Notebook: a nanobody against a DUF982 domain-containing protein from Rhizobiaceae

The surface under study is a patch on the target, a DUF982 domain-containing protein from Rhizobiaceae, formed mostly by helices with a short loop at one edge. The binder is a nanobody, a single antibody domain that reaches its target mainly through its CDR loops. Both the complexes and the verdicts on binding were computed, by scoring interfaces that a model had built; nothing here was measured. Residues are numbered sequentially along each chain.

Target sequence: MLSVIWDNALAILLPGMPRAMEIKDPRNAMFVLAEKWPVTYGRAFQRALAFCAKAIEGKCSPSKARLAFLAAAREANVVVVR
Starting nanobody: QVQLVESGGGLVQAGGSLRLSCAASGSIFFLLDVGWYRQAPGKQRELVATIDSDGDTDYADSVKGRFTISRDNAKNTVYLQMNSLKPEDTAVYYCRHWLSLEGFELDYWGQGTQVTVSS

The predicted pose of the binder on its target:
């Protein structure tokens, strides 16, 4: 399985975006962190990258990646609307 | 977004040495595989050396024993030490940072730095 979908997708509102973006799995989260995140630094940011990469490889639970992503959003002041 | 800045290129006589550097602007560097490519006029871009996130290296046959790739994760920087340079090493050298996972890829390139080896 290339990807495991989270039980409940997240919706986030990135700075400058008119609509919330759905984040449904670690692959989705990895792309957003790498390409669209408002910062490229931070402890929670790096942990989210690492756990999402591991989850894509099947080396940690998707739930751990989801929690790490939420921590990165809090750190970067990215609004979680769900 | 990650930005890559190469430095260290220039003109050198055959037999000389240069050290190239490529600094990345983001802390994602620790996850990335990194490498150096080169392109001589009228030729295709070719791989020179790679170093993965675990520190394992690989080299093109034409540079083995002469070039050494290394990385410093604390500085988000990759290096290419080029010794015993030959005129055929003349090219634009590009750094590349990438991550390849199942169904997910990142790929970043620098702007390139000129290396010219005179005989």
């Amino acid at each position: 399985m290339l990807s495991v979908i989270w039980d409940n997708a997240l919706a986030i509102l990135l700075p400058g975006m008119p609509r919330a973006m759905e984040i449904k799995d670690p692959r989705n989260a990895m792309f957003v962190l790498a390409e669209k995140w408002p910062v490229t630094y931070g402890r929670a940011f790096q942990r989210a990258l690492a756990f999402c990469a591991k989850a894509i490889e099947g080396k940690c639970s998707p739930s751990k990646a989801r929690l790490a992503f939420l921590a990165a959003a809090r750190e970067a002041n990215v609004v979680v609307v769900r | 977004q990650v930005q890559l800045v190469e430095s260290g290129g220039g003109l050198v006589q055959a037999g000389g040495s240069l050290r190239l550097s490529c600094a990345a602007s983001g802390s994602i560097f620790f996850l990335l595989d990194v490498g150096w490519y080169r392109q001589a006029p009228g030729k295709q871009r070719e791989l020179v050396a790679t170093i993965d996130s675990d520190g394992d290296t690989d080299y093109a046959d034409s540079v083995k024993g002469r070039f050494t790739i290394s990385r410093d994760n604390a500085k988000n920087t990759v290096y290419l030490q080029m010794n015993s340079l030959k005129p055929e090493d003349t090219a634009v050298y590009y750094c590349r940072h990438w991550l390849s996972l199942e169904g997910f890829e990142l790929d970043y390139w620098g702007q390139g730095t000129q290396v010219t080896v005179s005989s």

In the starting model, two binder loops covered the patch. From CDR1, Ile28 lay against the target's Ala34 and Leu49, Phe30 against Gln46 and Ala50, and Leu31 against Leu49, while Ser27 hydrogen-bonded with Thr40 in the target's loop. From CDR3, Leu101 sat on the target's Ala53, Ile56 and Glu57, and Phe104 reached Arg27, Met30, Phe31 and Ile56. Leu106 met Ala34, and Tyr108 hydrogen-bonded to Glu35. The patch is therefore largely greasy, with polar and charged groups around it. Each round below was compared with the running best, which at first was the starting design.

1. The edit was Ile28Phe, in CDR1. The old isoleucine rested on the target's Ala34 and Leu49. Ile28Phe was predicted to be unfavorable for binding, by a plain margin, and the starting design stayed the running best. The model gave no placement of Phe28 that could be trusted, so its contacts are unknown. A likely reason is size: the flat ring is bulkier than isoleucine and may not fit the same space.

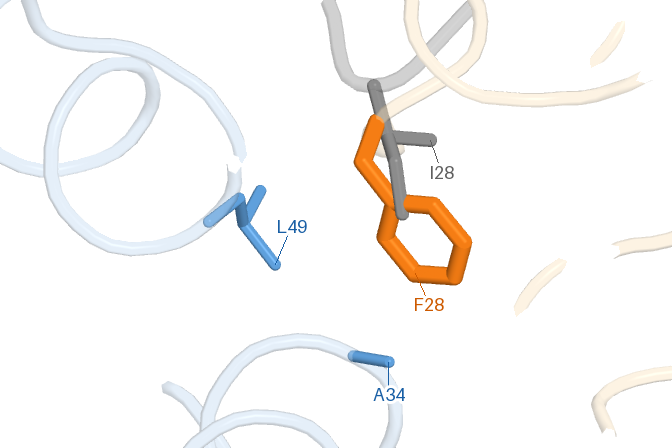
Ile28Phe, with the old side chain in gray, the new one in orange and the target's Ala34 and Leu49 in blue. Throughout, dashed lines are the polar contacts of just the one model drawn; the description keeps to bonds found in a majority of the models.

2. The edit was Ser53Lys, in CDR2. The old serine had no steady contact with the target. Against the target, the Ser53Lys form was predicted to perform far better than the running best, and Lys53 was carried forward. The new lysine had no steady target contact either, so the contacts do not explain the gain.

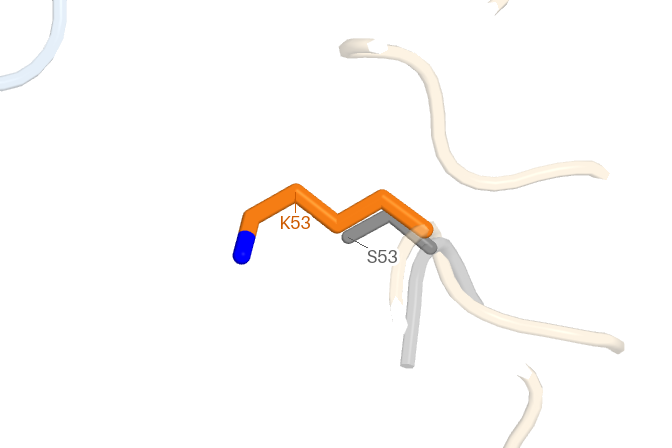
Ser53Lys, with no target residue close enough to be drawn.

3. Two edits were made together: Phe30Trp in CDR1 and Leu101Phe in CDR3. Phe30 lay against the target's Gln46, Leu49 and Ala50; Leu101 covered Ala53, Ile56 and Glu57. For this binder, the pair was predicted to hinder binding, and strongly, so the Lys53 design remained the running best. Neither new side chain was placed with confidence. Both edits put a larger aromatic group where a smaller side chain had fitted, and crowding may be the cause, though the round cannot say at which position.

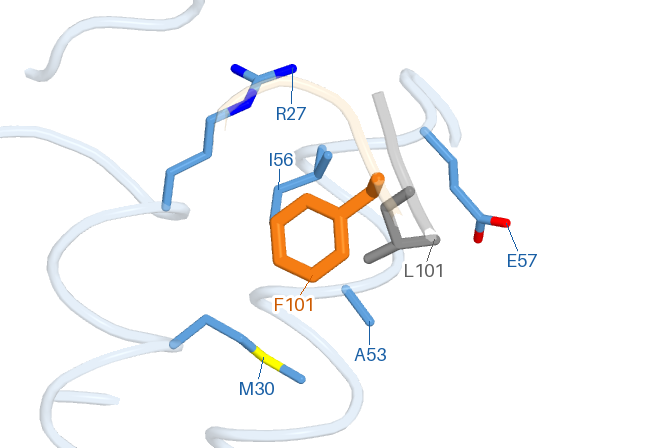
Leu101Phe, laid onto the earlier design's pose, with the target's Arg27, Met30, Ala53, Ile56 and Glu57.

4. Phe104Gln and Leu106Val were tried together, both in CDR3. Phe104 touched the target's Arg27, Met30, Phe31 and Ile56, and Leu106 sat on Ala34. Engagement of the target by the double variant was predicted to wane sharply, and the running best did not change. The modelled interface was too uncertain to read new contacts from it. Glutamine is polar and valine is smaller than leucine, so the likely loss is greasy contact, with the two shares unresolved.

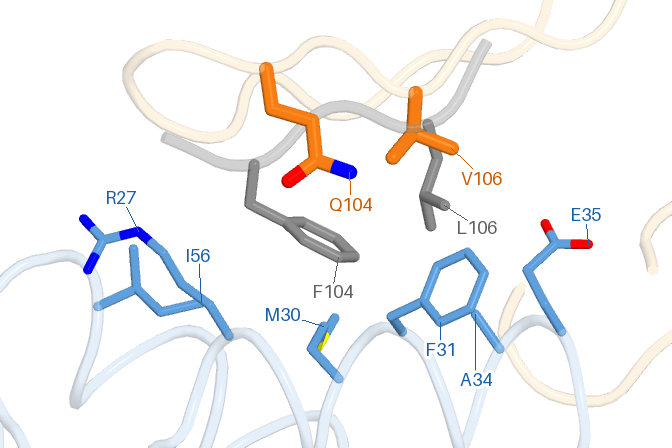
Phe104Gln and Leu106Val, laid onto the earlier design's pose, with the target's Arg27, Met30, Phe31, Ala34, Glu35 and Ile56.

5. The edit was Phe104Tyr, on its own. The phenylalanine still had its four neighbors on the target: Arg27, Met30, Phe31 and Ile56. Phe104Tyr was predicted to be very unfavorable for binding, and Phe104 was kept. No dependable position emerged for the tyrosine. Since the two side chains differ only by a hydroxyl, the probable culprit is that added polar group among mostly nonpolar neighbors.

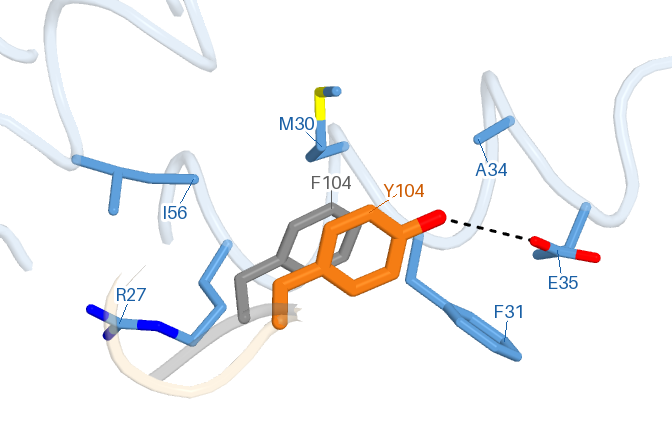
Phe104Tyr, with the target's Arg27, Met30, Phe31, Ala34, Glu35 and Ile56.

6. Phe30Leu in CDR1 was combined with Gly103Arg in CDR3. Phe30 rested on the target's Gln46, Leu49 and Ala50, while Gly103 only grazed Arg27. Against the target, this double variant was predicted to perform better than the running best, and Leu30 and Arg103 were both carried forward. Leu30 kept only a slight touch on Gln46. Arg103 reached the target's Met1, and its backbone hydrogen-bonded to Arg27, although the two arginines carry like charges. The backbone of the binder's Glu102 also gained a hydrogen bond to the target's Glu57. The new contacts gathered around position 103, which suggests the arginine mattered more, but this round did not separate the edits.

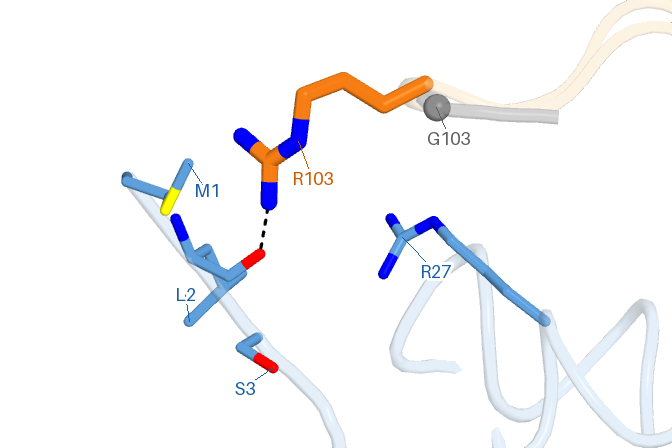
Gly103Arg, with the target's Met1, Leu2, Ser3 and Arg27.

7. Leu106Phe and Tyr108Ser came together in CDR3. Leu106 lay on the target's Ala34; Tyr108 both rested on Glu35 and hydrogen-bonded to it. For this binder, the pair was predicted to hinder binding by a large margin, and the running best stood. The model could not place either replacement reliably. Phenylalanine is bulkier than leucine, and serine is much shorter than tyrosine, so crowding at one position and lost reach at the other are both plausible.

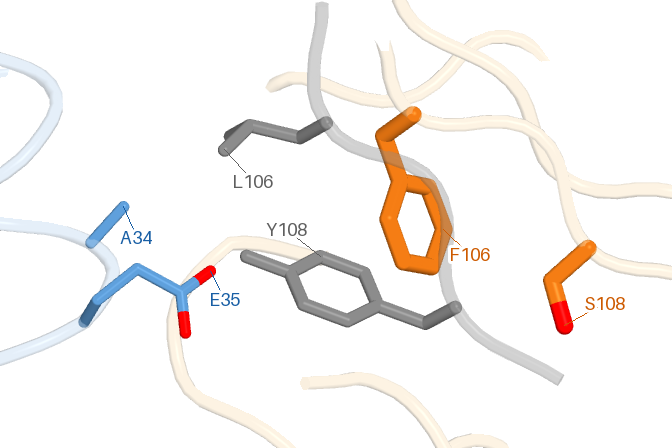
Leu106Phe and Tyr108Ser, with the target's Ala34 and Glu35.

8. Leu30Gly was paired with Phe104Thr. Leu30 had only its light touch on the target's Gln46, whereas Phe104 covered Arg27, Met30, Phe31 and Ile56. Engagement of the target by this variant was predicted to wane greatly, and neither edit was kept. No contacts could be assigned with confidence to Gly30 or Thr104. Phe104 had far more contact to lose, so the small, polar threonine is the likelier cause, without being proven.

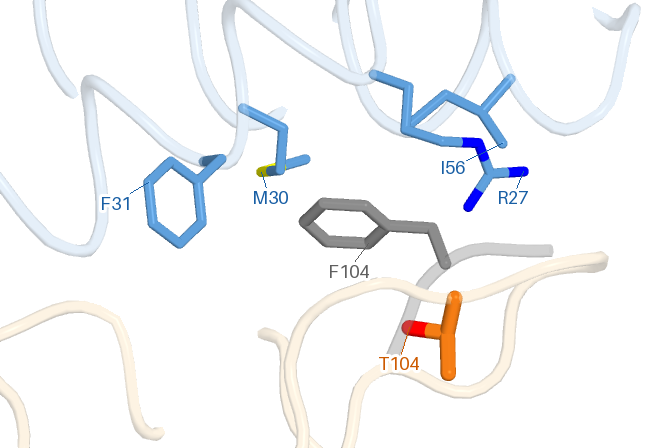
Phe104Thr, with the target's Arg27, Met30, Phe31 and Ile56.

9. Ile28Gly and Phe104Leu were made together. Ile28 sat on the target's Ala34 and Leu49, and Phe104 on its usual four residues. The pair was predicted to be very unfavorable for binding, leaving the running best in place. The new interface was not modelled with any certainty. Glycine has no side chain to cover the target there, and leucine lacks phenylalanine's ring; either change could have cost contact.

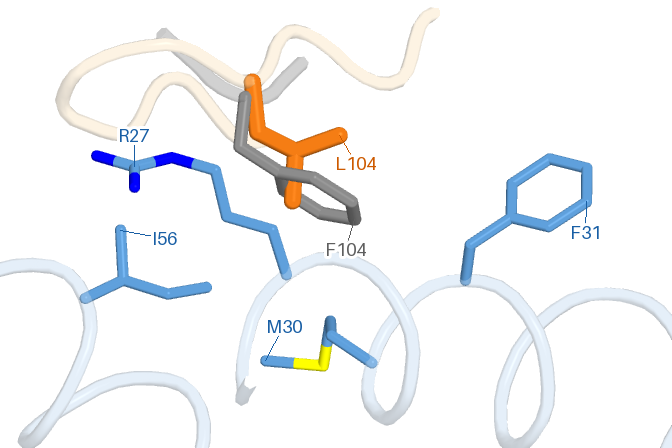
Phe104Leu, laid onto the earlier design's pose, with the target's Arg27, Met30, Phe31 and Ile56.

10. Leu101Glu was joined to Arg103Tyr. Leu101 lay against the target's Ala53, Ile56 and Glu57; Arg103 touched Met1, and its backbone hydrogen-bonded to Arg27. Against the target, the double variant was predicted to perform far worse than the running best, so Leu101 and Arg103 stayed. Neither new residue had a settled position. A glutamate at 101 would bring negative charge to a greasy spot beside the target's own Glu57, a reasonable explanation, though Tyr103 may have contributed.

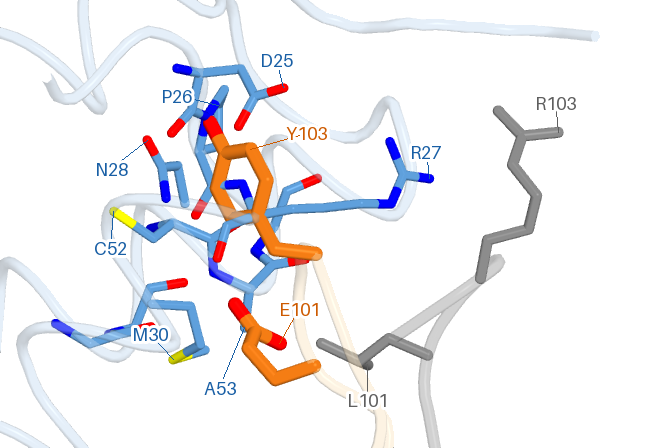
Leu101Glu and Arg103Tyr, laid onto the earlier design's pose, with nearby target residues including Arg27, Met30, Ala50 and Ala53.

11. The edit was Arg103Gly, which put back the original residue at that one position. Arg103 had its contact with the target's Met1 and its backbone hydrogen bond to Arg27. For this binder, Arg103Gly was predicted to hinder binding, by a plain margin, and Arg103 was retained. Gly103 only skimmed Met1 and Arg27, and the backbone hydrogen bond from the binder's Glu102 to the target's Glu57 disappeared. This isolates the arginine as useful in this design, probably because its long side chain adds contact that glycine cannot.

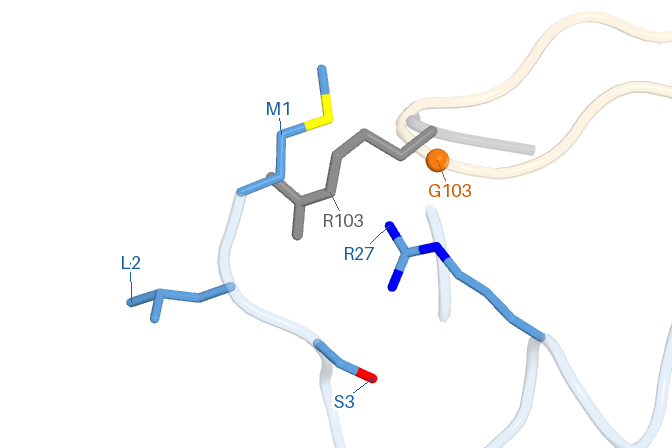
Arg103Gly, with the target's Met1, Leu2, Ser3 and Arg27.

12. Gly26Trp in CDR1 was combined with Leu99Asp in CDR3. Gly26 brushed the target's Thr40, and Leu99 made similarly slight contact with Met30. Engagement of the target by this variant was predicted to wane severely, and the running best was unchanged. The model offered no reliable view of either new side chain. Tryptophan is very large for a place held by glycine, and aspartate brings charge close to a nonpolar methionine; both are possible causes.

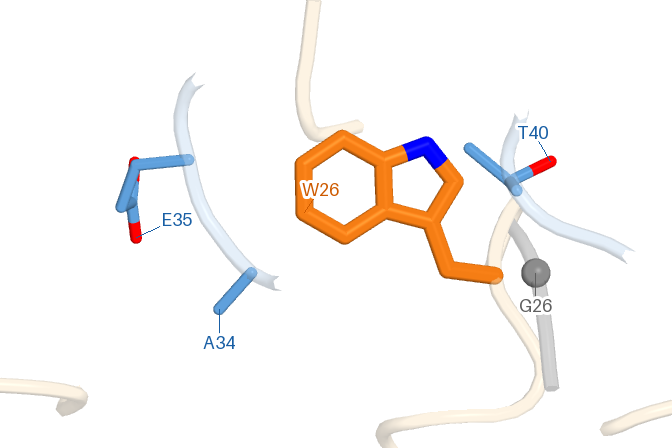
Gly26Trp, laid onto the earlier design's pose, with the target's Ala34, Glu35 and Thr40.

13. Gly26Arg was tried with Leu101Val. Gly26 still made its faint contact with the target's Thr40, and Leu101 covered Ala53, Ile56 and Glu57. The pair was predicted to be very unfavorable for binding, and neither edit was adopted. Where the new residues would sit remained unclear. Arginine may be too bulky at 26, while valine is shorter than leucine at 101; the round leaves the blame undivided.

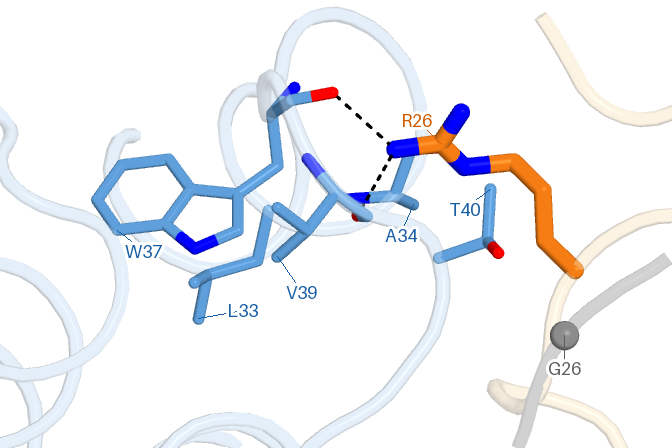
Gly26Arg, with the target's Leu33, Ala34, Trp37, Val39 and Thr40.

14. Gly26Ser and Leu30Phe were made together in CDR1. Gly26 grazed the target's Thr40, and Leu30 barely met Gln46. Against the target, the double variant was predicted to perform better than the running best, and Ser26 and Phe30 were both carried forward. Ser26 now rested on Thr40, and the backbone of the neighboring Ser25 gained a hydrogen bond to that same residue. Phe30 regained Gln46, Leu49 and Ala50. Added contact from a small side chain at 26 and a large aromatic one at 30 probably explains the gain, in unknown shares.

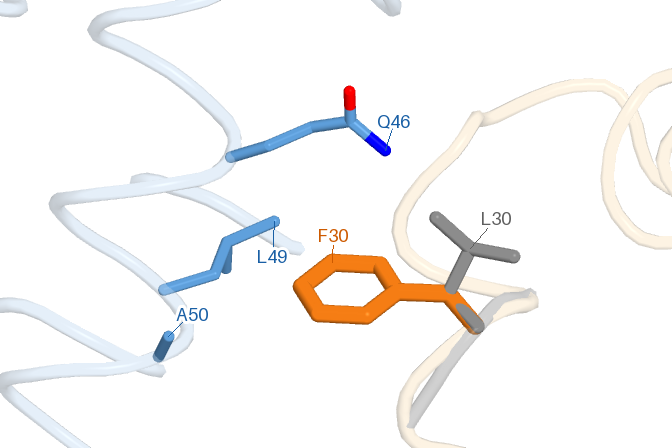
Leu30Phe, with the target's Gln46, Leu49 and Ala50.

15. Leu31Tyr in CDR1 was paired with Glu102Ser in CDR3. Leu31 lay on the target's Leu49, and the backbone of Glu102 hydrogen-bonded to Arg27 and Glu57. For this binder, the pair was predicted to hinder binding strongly, so both original residues stayed. Neither substitute could be located with confidence. Tyrosine is larger and more polar than leucine, which may suit Leu49 poorly, but the part played by Ser102 is unknown.

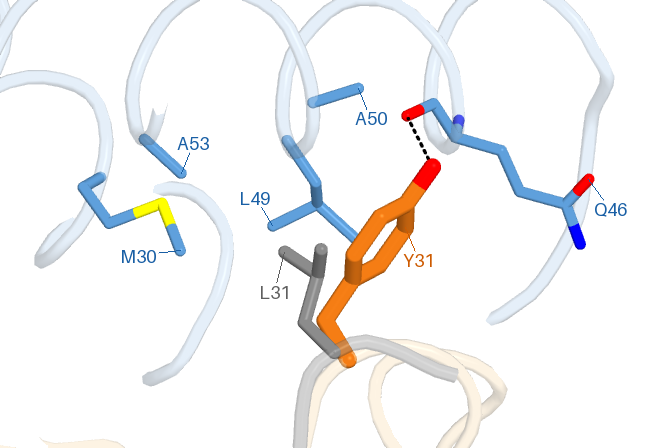
Leu31Tyr, with the target's Met30, Gln46, Leu49, Ala50 and Ala53.

16. Ser27Asp was combined with Tyr108Asn. Ser27 hydrogen-bonded with the target's Thr40 through both its backbone and its side chain, and touched Tyr41 and Gln46; Tyr108 contacted and hydrogen-bonded to Glu35. Engagement of the target by this variant was predicted to wane by a large margin, and the running best held. The computed interface was again too doubtful to interpret. Aspartate replaces a neutral hydroxyl with a negative charge, and asparagine lacks tyrosine's ring, so either edit may have done the harm.

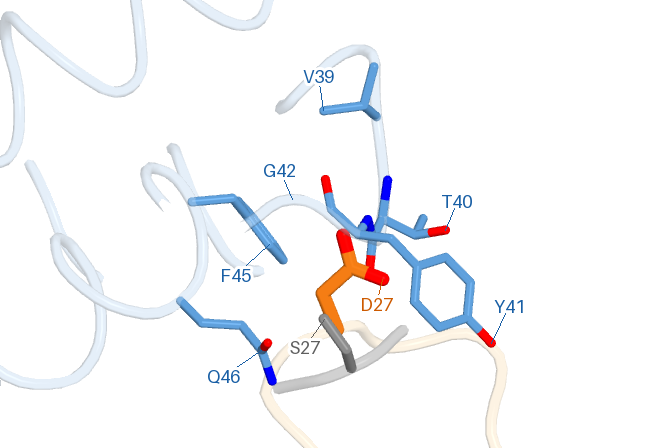
Ser27Asp, laid onto the earlier design's pose, with the target's Val39, Thr40, Tyr41, Gly42, Phe45 and Gln46.

17. Ser27Leu and Phe104Val were tried together. Ser27 held the same contacts with the target's Thr40, Tyr41 and Gln46, and Phe104 those with Arg27, Met30, Phe31 and Ile56. The pair was predicted to be very unfavorable for binding, and was dropped. No trustworthy contacts were available for Leu27 or Val104. Leucine's side chain cannot hydrogen-bond, and valine is much smaller than phenylalanine; both losses are plausible contributors.

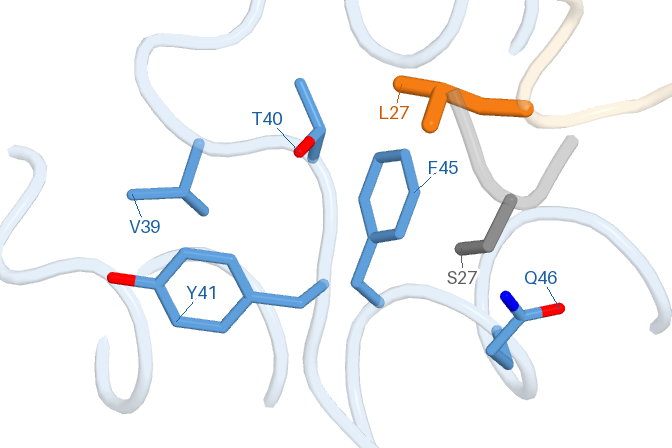
Ser27Leu, with the target's Val39, Thr40, Tyr41, Phe45 and Gln46.

18. Arg103Lys was joined to Phe104Leu. In the running best, Arg103 now lay against the target's Arg27 and hydrogen-bonded to it through its backbone, while Phe104 covered Arg27, Met30, Phe31 and Ile56. Against the target, this variant was predicted to perform far worse than the running best, and Arg103 and Phe104 were kept. Here the new contacts could be read. Lys103 preserved both the touch and the backbone hydrogen bond to Arg27, but Leu104 reached only Arg27 and Met30, and the backbone hydrogen bond from Glu102 to the target's Glu57 was gone. The smaller, ringless leucine is the likelier weakness, although the edits were not separated.

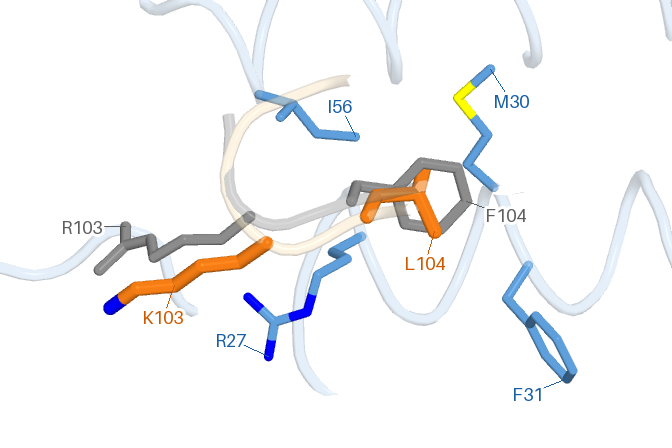
Arg103Lys and Phe104Leu, with the target's Arg27, Met30, Phe31 and Ile56.

19. The edit was Phe104Tyr, repeated now that Ser26, Phe30 and Arg103 were in place. Phe104 had the same four target neighbors as before. For this binder, Phe104Tyr was predicted to hinder binding, again by a large margin, and Phe104 remained. The tyrosine had no dependable placement. The added hydroxyl is still the simplest explanation, since nothing else in the side chain differs.

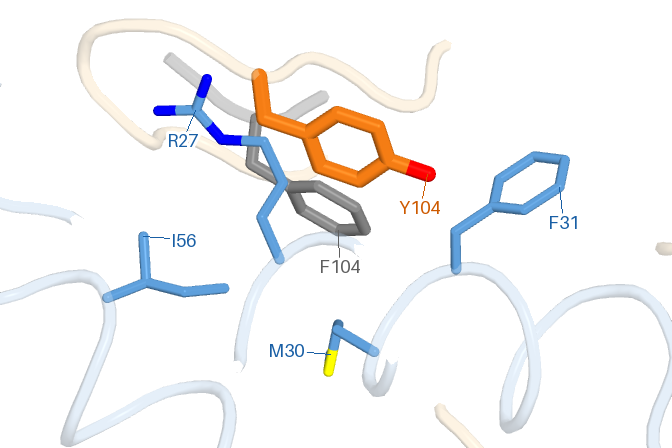
Phe104Tyr, with the target's Arg27, Met30, Phe31 and Ile56.

The overall best was therefore the design from round 14. It differs from the start by Gly26Ser, Ser53Lys and Gly103Arg, and was predicted to bind far better than the start.

Final nanobody: QVQLVESGGGLVQAGGSLRLSCAASSSIFFLLDVGWYRQAPGKQRELVATIDKDGDTDYADSVKGRFTISRDNAKNTVYLQMNSLKPEDTAVYYCRHWLSLERFELDYWGQGTQVTVSS

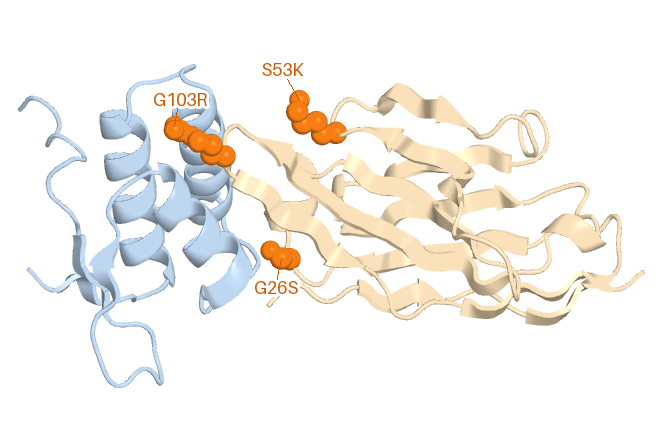
The whole final complex, with the target in pale blue, the binder in pale orange and the side chains that differ from the start (Ser26, Lys53 and Arg103) as orange spheres.

What this target wants from a binder

The predictions favor a greasy core supplied by two loops. Position 104 is the clearest case: it wants phenylalanine, set among the target's Arg27, Met30, Phe31 and Ile56. Tyrosine alone failed there twice, and glutamine, threonine, leucine and valine all fared badly in company with other edits. At 28, isoleucine suits Ala34 and Leu49; phenylalanine alone was worse, and glycine failed in a pair. Leucines at 31, 101 and 106 are best kept, though every replacement there was tested alongside another edit. At 30, phenylalanine gives the broader contact, while leucine was tolerated beside a helpful Arg103.

Around that core, the predictions favor a small hydroxyl side chain at 27, facing Thr40, and a tyrosine at 108, facing Glu35, with the same caution about paired edits. Position 26 seems to want something small, such as serine, rather than tryptophan or arginine. Arginine at 103 beat glycine in a direct comparison, despite sitting near the target's Arg27. Lysine at 53 was strongly favored for reasons the contacts do not show.

The things to avoid are polar or charged groups in the greasy core, bulk where a small residue fits, and trimming side chains that already cover the target.